# Antibody Fv variants against ribosomal protein S9

The target is ribosomal protein S9 from Ochrophyta, a component of the small ribosomal subunit. The sequence used here may represent a single domain.

Target sequence: MIENNINLFTGIGKRKTSVAKVFLKEGSGILTVNNKSFDDFFSGIKEEQEFIKSPFLLVDLSNQYNIDIKVKGGGISSQLDAIRLAIAKAVCMINSNYRQILNQKLMLRRDSRIKERRKYGLKKARKASQYSKR

The site is formed mainly by helices and their adjoining loops. The binder is an antibody Fv whose variable domains, VH and VL, meet this surface through their complementarity-determining regions (CDRs).

Starting Fv: VH: EVQLQQSGAELVRPGALVKLSCKASGFSVRRRKIHWVKQRPEQGLEWIGWILRLVDLTIYDPRFRGKASITADTSSNTAYLQLSSLTSEDAAVYYCATVSPNVIGSLHYWGQGTTLTVSA VL: DIQMTQSPSSLFASLGGKVTITCKASQDIEKFLAWFQHKPGKGPRLLIHYASRLAPGIPSRFSGSGSGRDYSFSISNLEPEDIATYYCLQSSGDPTFGGGTKLEIK

Modelled complex:
């Protein structure tokens, strides 16, 4: 048997006591958290699955990678933040130019997007980034 | 099925403002980038910018800053391109476009285009 | 901003023949390069993504290759319907199109 899948991208994210490790492999967009579906692991917050995947959306990648997440420690909010950061770091391995794009849009920071929806330029850590004003 | 339905042709005067629309079906404009592209016969395709409402971010090519304004309304599932201070250089066909899960890093679905004519 | 230099700007070819179009990026774009067909009155049609992968429903007579900064696109067994303008698009950074190649068939 010849196994030729050498493009495994990884990232580690931390938030408070939460640590997440993410493994990306080309696939159909299957996402697992500690060997469970997102909904099974994080019941009642299905919409947050979209937010943790936002690094993919920012670089026009959609459902082309299976996402295997191992997470430990902390509560739900800090685990989601750790996972999003881990995903962002793993996405940076797919294309070296993505680090600049994701850093510019503050996706490589520890801040949670779960607290509220707001313009990127409104957070203190993202004041250097500009959203378009017209 | 994914579709992008654009508004009809526009005839406008120089100095005016126009707002072009792109209604999505088969997906939510909140959860996918909507790109806008300008096409002039002699200058080819030019990327204008994109919006992603999930994170409230809009990005423009520098050549379109001050000219273009991209917005999206999630309740009507429609993206908009507003062009201000129109000149003959703005006369073009304008497309909206988006990605798909079957394609890596590229614009798979396109609207039919909106022709903008600028005349006195 | 990543600039794309596409050549040639125009081509003439015979039915059943083969053409090759190139795009060169100003920096390494790591295969994040697509090829489009554009005909008057229609929206662009995606042919190739990720340098060499056929888009859904695209016949295999279209092909792409390349890496780093240098990318090629070919059409074999040319048909009358292939009369169009062809563009590359990089998506490694904020998207930019090549200048286009007008293909005419005799």
């Amino acid at each position: 048997m010849i196994e030729n899948n050498i493009n495994l991208f990884t990232g580690i994210g931390k938030r408070k006591t939460s640590v997440a490790k993410v493994f990306l492999k080309e696939g159909s967009g299957i996402l697992t958290v500690n060997n469970k579906s997102f909904d099974d692991f994080f019941s009642g917050i299905k919409e947050e699955q979209e937010f943790i995947k936002s690094p993919f959306l920012l670089v026009d990648l959609s459902n082309q990678y299976n996402i295997d997440i191992k997470v430990k420690g902390g509560g739900i909010s800090s685990q989601l933040d750790a996972i999003r950061l881990a995903i962002a770091k793993a996405v940076c391995m797919i294309n070296s130019n993505y680090r600049q794009i994701l850093n510019q849009k503050l996706m490589l920071r520890r801040d949670s997007r779960i607290k509220e929806r707001r313009k990127y330029g409104l957070k203190k850590a993202r004041k250097a980034s500009q959203y378009s004003k017209r | 099925e994914v579709q992008l339905q654009q508004s009809g042709a526009e005839l406008v005067r120089p100095g005016a403002l126009v707002k072009l629309s792109c209604k999505a079906s088969g997906f939510s404009v909140r959860r996918r980038k909507i790109h806008w592209v300008k096409q002039r016969p002699e200058q080819g395709l030019e990327w204008i910018g994109w919006i992603l409402r999930l994170v409230d971010l809009t990005i423009y090519d520098p050549r379109f800053r001050g000219k273009a304004s991209i917005t999206a309304d999630t309740s009507s599932n429609t993206a908009y391109l507003q062009l201000s201070s129109l000149t003959s250089e703005d006369a073009a066909v304008y497309y909206c476009a988006t990605v798909s899960p079957n394609v890596i890093g590229s614009l798979h679905y396109w609207g039919q285009g909106t022709t903008l004519t600028v005349s006195a | 901003d990543i600039q794309m230099t596409q050549s040639p700007s125009s081509l003439f070819a015979s039915l059943g023949g083969k053409v090759t179009i190139t795009c060169k990026a100003s920096q390494d774009i790591e295969k994040f390069l697509a090829w489009f067909q554009h005909k008057p009155g229609k929206g662009p049609r995606l042919l190739i993504h990720y340098a060499s992968r056929l888009a859904p429903g695209i016949p295999s007579r279209f092909s792409g290759s390349g890496s780093g900064r240098d990318y090629s696109f070919s059409i074999s067994n040319l048909e009358p319907e292939d009369i169009a303008t062809y563009y590359c698009l990089q998506s490694s950074g904020d998207p930019t199109f090549g200048g286009g190649t007008k293909l005419e068939i005799k």

All structures are computed, and every binding outcome is a prediction drawn from them, not a measurement. Numbering is sequential along each chain rather than following an antibody scheme. Binder residues are marked VH or VL, and unmarked residues belong to the target.

In the starting complex, VH covers acidic Glu50 and Asp60, a hydrophobic patch of Phe51, Leu57 and Leu58, and the long side chain of Lys105. VL mainly engages the segment from Ile94 to Tyr98. Each variant is made from and compared with the baseline, meaning the best design up to that point.

## Contacts around Asn97, Glu50 and Lys105

The first variant combines VH D56T with VL Q27S. VH Asp56 has no persistent contact with the target, whereas VL Gln27 hydrogen-bonds to Asn97. Modelled in complex with the target, the variant is seemingly no different as a binder, and the starting design remains the baseline. The pose shifts, VH Thr56 grazes Ala128, and the shorter VL Ser27 loses the hydrogen bond. That bond may be dispensable, although the two mutations could have offsetting effects.

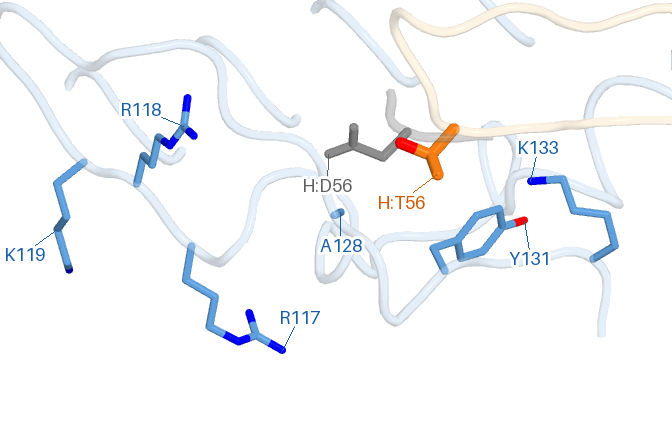
VH D56T is shown with target Arg117, Arg118, Lys119, Ala128, Tyr131 and Lys133, with the old side chain in gray, the new one in orange and target residues in blue. Throughout, dashed lines are the polar contacts of just the one model drawn; a bond that most other predictions lack is treated as absent in the text.

VH R31S is next paired with VH V99R. VH Arg31 lies against Glu50 and forms a salt bridge with it, while VH Val99 rests on Asp60. The prediction for this pair is a regression from the baseline, and neither mutation is kept. In a shifted pose, VH Ser31 hydrogen-bonds to Glu50, and VH Arg99 stretches along Asp60, Leu61 and Ser62, bonding to the backbone of Asp60 and Ser62. The cost may come from losing the charge pair, from fitting a long arginine into a valine's space, or from both.

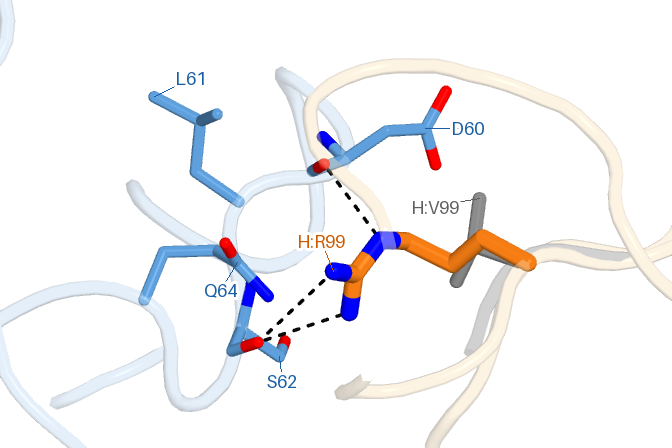
VH V99R is shown with target Asp60, Leu61, Ser62 and Gln64, with the old binder superposed on the new pose.

VH I59Q replaces a CDR-H2 isoleucine that leans on Lys105. According to the structural model, the mutation increases binding to the target, and this variant becomes the baseline. VH Gln59 hydrogen-bonds to Lys105, as does the backbone of neighbouring VH Thr58, while the main-chain bond between VH Gly105 and Asp60 is lost. An amide can accept a hydrogen bond from the charged tip of lysine, which probably suits this location better than hydrocarbon contact alone.

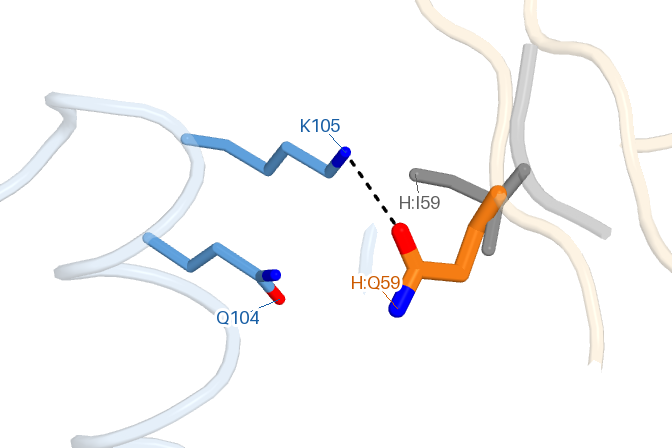
VH I59Q is shown with target Gln104 and Lys105.

VL G93S adds a side chain to a CDR-L3 glycine that only brushes Ile101. For this variant, the predicted affinity holds steady, so the glycine stays. VL Ser93 makes the same marginal contact, suggesting that there is room for a small side chain but no target partner for its hydroxyl.

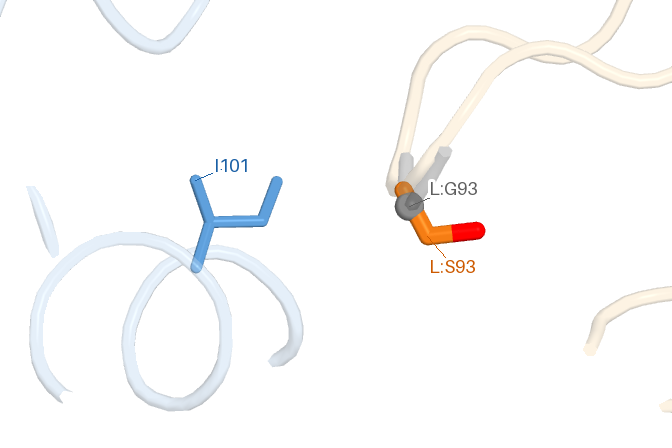
VL G93S is shown beside target Ile101.

## The Leu58 to Gln64 segment and its surroundings

VH I104V shortens a CDR-H3 residue in light contact with Leu61 and Gln64. The modelled variant appears to bind much as the baseline does and is not retained. VH Val104 skims Asp60, Leu61 and Gln64. A backbone hydrogen bond to Gln64 passes from VH Ser100 to VH Pro101, which also settles against Asn63, and VH Gln59 gains packing against Lys105. These small rearrangements apparently balance out.

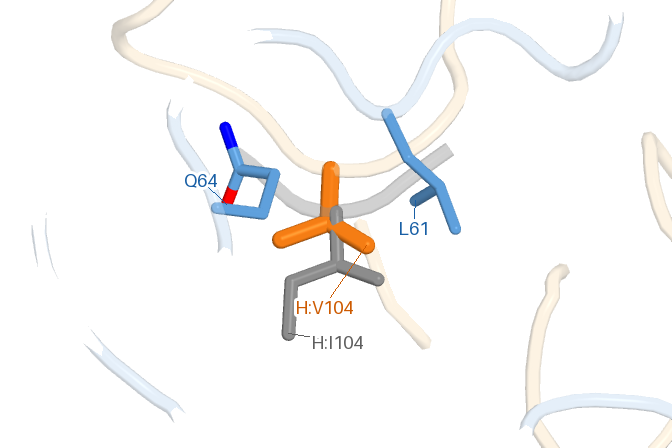
VH I104V is shown with target Leu61 and Gln64.

VH T58D places a negative charge at a position whose backbone hydrogen-bonds to Lys105. The computed result is essentially no change from the baseline, which keeps its threonine. VH Asp58 preserves the backbone bond but forms no salt bridge with the lysine. A contact made through the main chain plausibly depends little on the side chain.

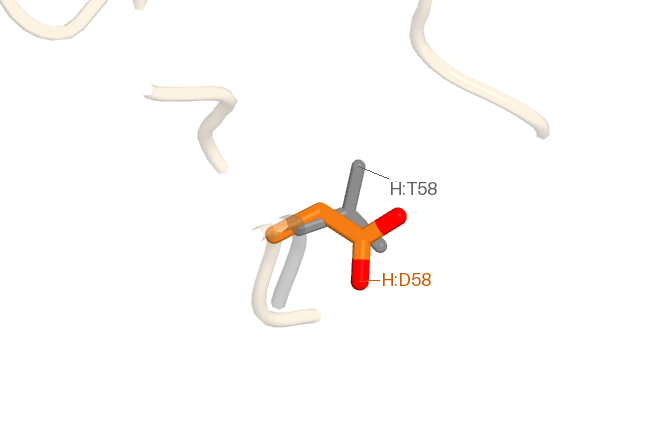
VH T58D is shown with no target residue close enough to be drawn.

VH K33R and VH L57A are introduced together. VH Lys33 hydrogen-bonds to the backbone of Leu58, lies against Leu58 and Asp60, and forms a salt bridge with Asp60. VH Leu57 rests on Lys105. According to the model, the pair increases binding, and both mutations enter the baseline.

VH Arg33 retains the contacts of the lysine and extends its packing to Val59, while VH Ala57 still meets Lys105. VH Trp50 exchanges its contact with Lys105 for one with Ile101, and VH Val55 now lies against Leu58. The broad guanidinium group may fit the target loop better, or the smaller alanine may let CDR-H2 settle. Neither mutation is tested alone, so neither can take the credit.

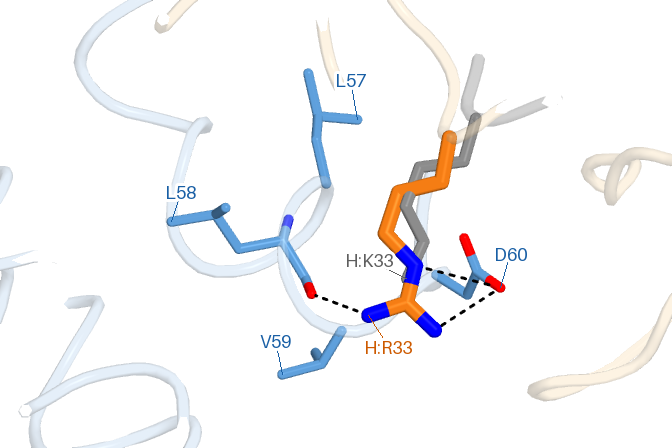
VH K33R is shown with target Leu57, Leu58, Val59 and Asp60.

VL I29L moves the branch point of a CDR-L1 side chain at the fringe of Asn95 and Asn97. Predicted affinity stays level, and the mutation is set aside. VL Leu29 has no lasting target contact, although VL Ser92 gains a backbone hydrogen bond to Asn95. The mutated side chain seems to contribute little directly.

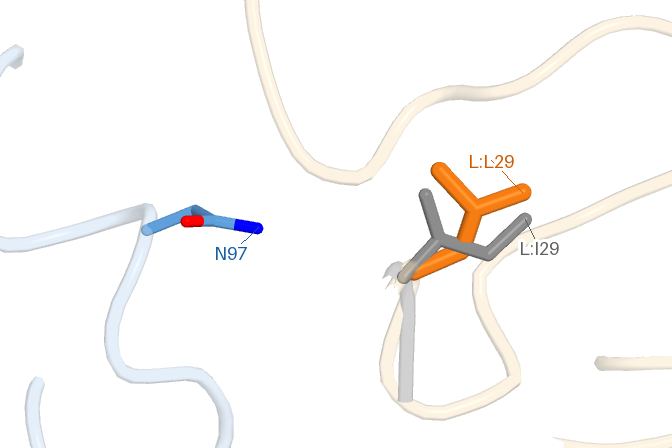
VL I29L is shown beside target Asn97.

VH R53Q removes the charge from a CDR-H2 arginine that has no consistent target partner. In the modelled complex, the variant is seemingly neither stronger nor weaker as a binder, and the baseline stands. VH Gln53 also stays clear of the target, consistent with a position outside the working interface.

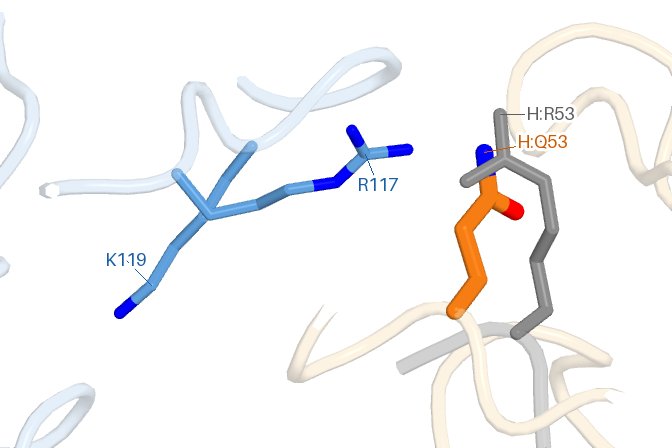
VH R53Q is shown with target Arg117 and Lys119.

## CDR-L3 and CDR-H1

VL S91N lengthens a CDR-L3 serine that makes only glancing contact with Tyr98. The prediction is an improvement on the baseline, and the mutation is carried forward. VL Asn91 hydrogen-bonds to Asp60, which is already paired with VH Arg33. The longer amide probably reaches a carboxylate that serine cannot, allowing both domains to hold the same target residue.

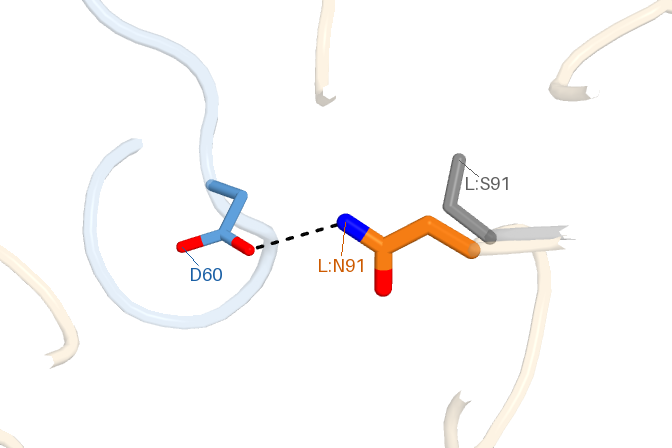
VL S91N is shown with target Asp60.

VL S92D alters the adjacent serine, which hydrogen-bonds to Asn95 and Asn97 and also bonds to Asn95 through its backbone. According to the structural model, the mutation greatly decreases binding, and it is discarded. VL Asp92 still bonds to both asparagines and presses against Asn97, but its backbone bond is gone. CDR-L1 also loses the hydrogen bonds from VL Gln27 and the VL Asp28 backbone to Asn97, and from VL Glu30 to the Ser96 backbone. A likely explanation is that a larger, negatively charged group unsettles this already acidic loop, spreading the damage beyond the mutated position.

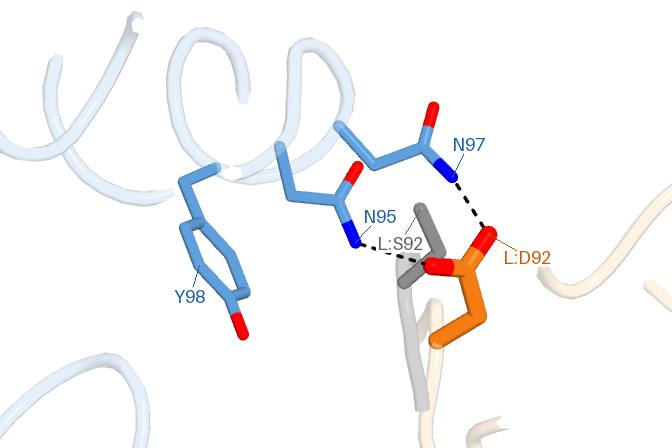
VL S92D is shown with target Asn95, Asn97 and Tyr98.

VH H35Y enlarges a CDR-H1 histidine that hydrogen-bonds to Asp60. For this variant, the predicted affinity declines, so the histidine is retained. VH Tyr35 both bonds to and lies against Asp60, but VL Asn91 loses its bond to that residue and VH Leu54 loses its packing against Phe51. The larger ring probably crowds the groups around the carboxylate, gaining contact at the expense of others.

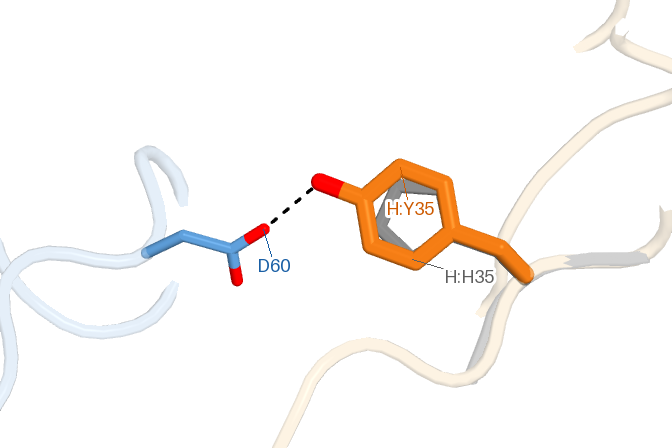
VH H35Y is shown with target Asp60.

## CDR-H3, CDR-L1 and CDR-H2

VH V103T puts a hydroxyl in place of a methyl group on a CDR-H3 residue whose backbone hydrogen-bonds to Gln64. Modelled with the target, the variant seems an equivalent binder and is not adopted. VH Thr103 keeps the bond, and VH Gln59 gains contact with Ile101. The similar shapes of valine and threonine presumably preserve the main-chain geometry.

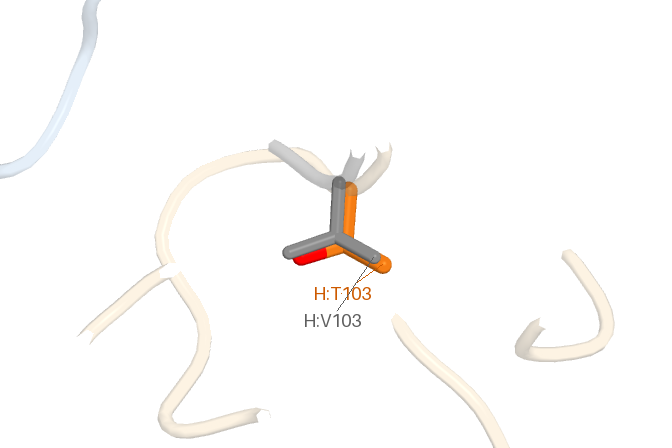
VH V103T is shown with no target residue near enough to be included.

VH T58S is combined with VL D28S. Both original residues hydrogen-bond through their backbones, VH Thr58 to Lys105 and VL Asp28 to Asn97. The computed outcome is no appreciable change, and the baseline keeps both original residues. Each serine maintains the corresponding bond. As with VH T58D, the result suggests that these main-chain contacts tolerate different side chains.

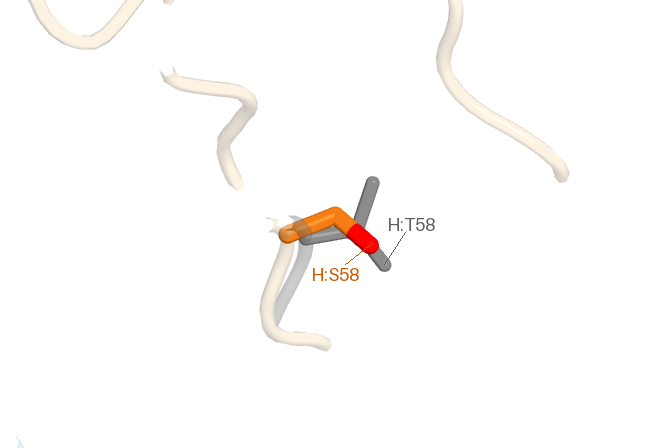
VH T58S is shown with no target residue close enough to be drawn.

VH I104V is tested again in the current baseline, where the isoleucine rests against Gln64. According to the model, it leaves binding about the same, and the isoleucine stays. VH Val104 only skims Leu61 and Gln64. The agreement between two backgrounds suggests that the extra carbon of isoleucine adds little.

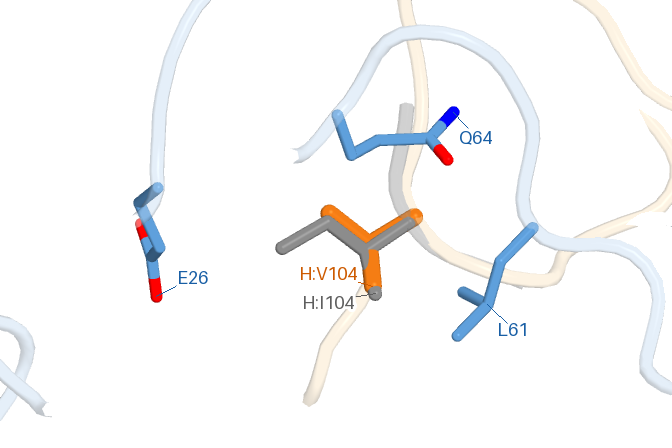
VH I104V is shown with target Glu26, Leu61 and Gln64.

VL I29N substitutes a polar amide for the isoleucine that grazes Asn97. The expected affinity holds steady, leaving the baseline as it is. VL Asn29 lightly contacts Asn95 and Asn97, while VL Ser92 trades its hydrogen bond to Asn97 for packing. Together with VL I29L, this implies that predicted binding depends little on polarity at this position.

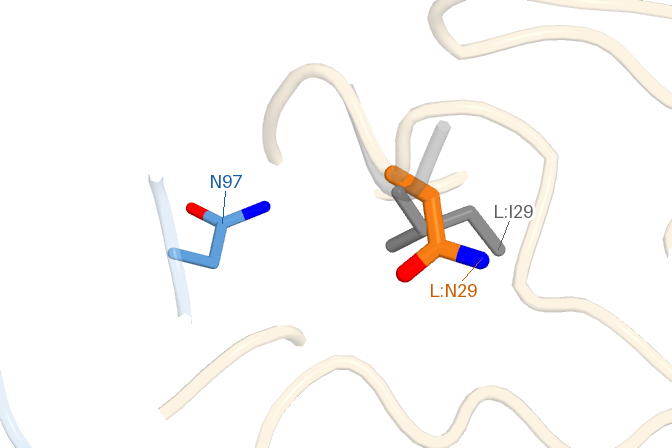
VL I29N is shown beside target Asn97.

VH L52Y replaces a CDR-H2 leucine seated on target Leu57 and Leu58. Modelled in the complex, the variant is seemingly a weaker binder and is not kept. VH Tyr52 contacts both leucines and also reaches Ser54, while VH Val55 moves its contact from Leu58 to Met107. The rigid, bulkier ring may fit the aliphatic patch less closely and displace its neighbour.

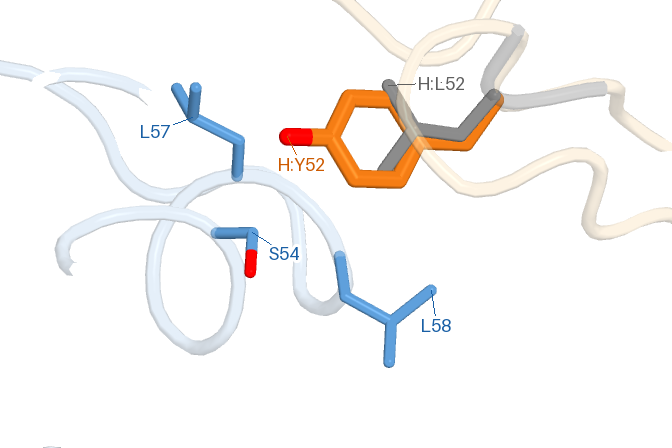
VH L52Y is shown with target Ser54, Leu57 and Leu58.

## The complete interface

The best design overall carries VH K33R, VH L57A, VH I59Q and VL S91N. It is predicted to bind far better than the starting Fv, and its interface is modelled with confidence.

Final Fv: VH: EVQLQQSGAELVRPGALVKLSCKASGFSVRRRRIHWVKQRPEQGLEWIGWILRLVDATQYDPRFRGKASITADTSSNTAYLQLSSLTSEDAAVYYCATVSPNVIGSLHYWGQGTTLTVSA VL: DIQMTQSPSSLFASLGGKVTITCKASQDIEKFLAWFQHKPGKGPRLLIHYASRLAPGIPSRFSGSGSGRDYSFSISNLEPEDIATYYCLQNSGDPTFGGGTKLEIK

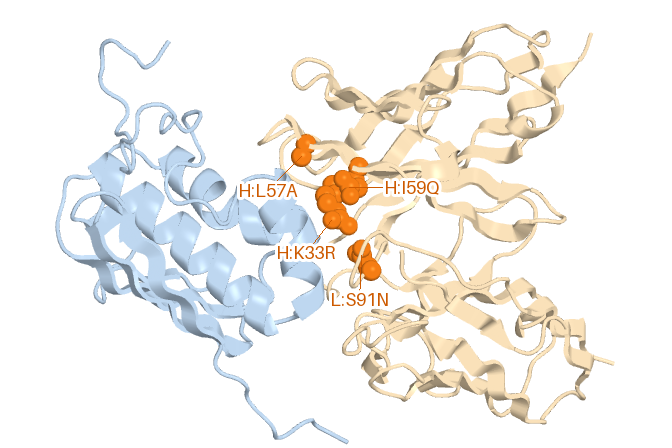
The whole final complex is shown with the target in pale blue, the binder in pale orange and the side chains that differ from the start as orange spheres.

The predictions favor a binder that surrounds Asp60 with hydrogen-bond donors of suitable size. VH Arg33 supplies positive charge, VH His35 and VL Asn91 supply hydrogen bonds, and VH Val99 provides compact packing. Beside this cluster, the Phe51, Leu57 and Leu58 patch is matched by aliphatic VH Leu52, VH Leu54 and VH Val55, with VH Trp50 spanning Leu58 and Ile101.

At Lys105, the models prefer the amide of VH Gln59 to isoleucine, and in the final complex it also bonds to Gln104. Small VH Ala57 suits this region, at least in combination with VH Arg33. At Asn95 to Asn97, the predictions favor small, neutral VL Ser92 alongside the CDR-L1 hydrogen bonds, with VL Phe32 covering Ile94, Asn95 and Tyr98.

The changes to avoid, on these predictions, are aspartate at VL position 92 above all, tyrosine at VH positions 35 or 52, and the combination of VH R31S with VH V99R. Positions that bond only through their backbone tolerate the substitutions tested but offer no predicted gain. Overall, the models favor side chains that reach a polar partner on the target while leaving the Asp60 cluster, the leucine patch and the CDR-L1 contacts largely in place.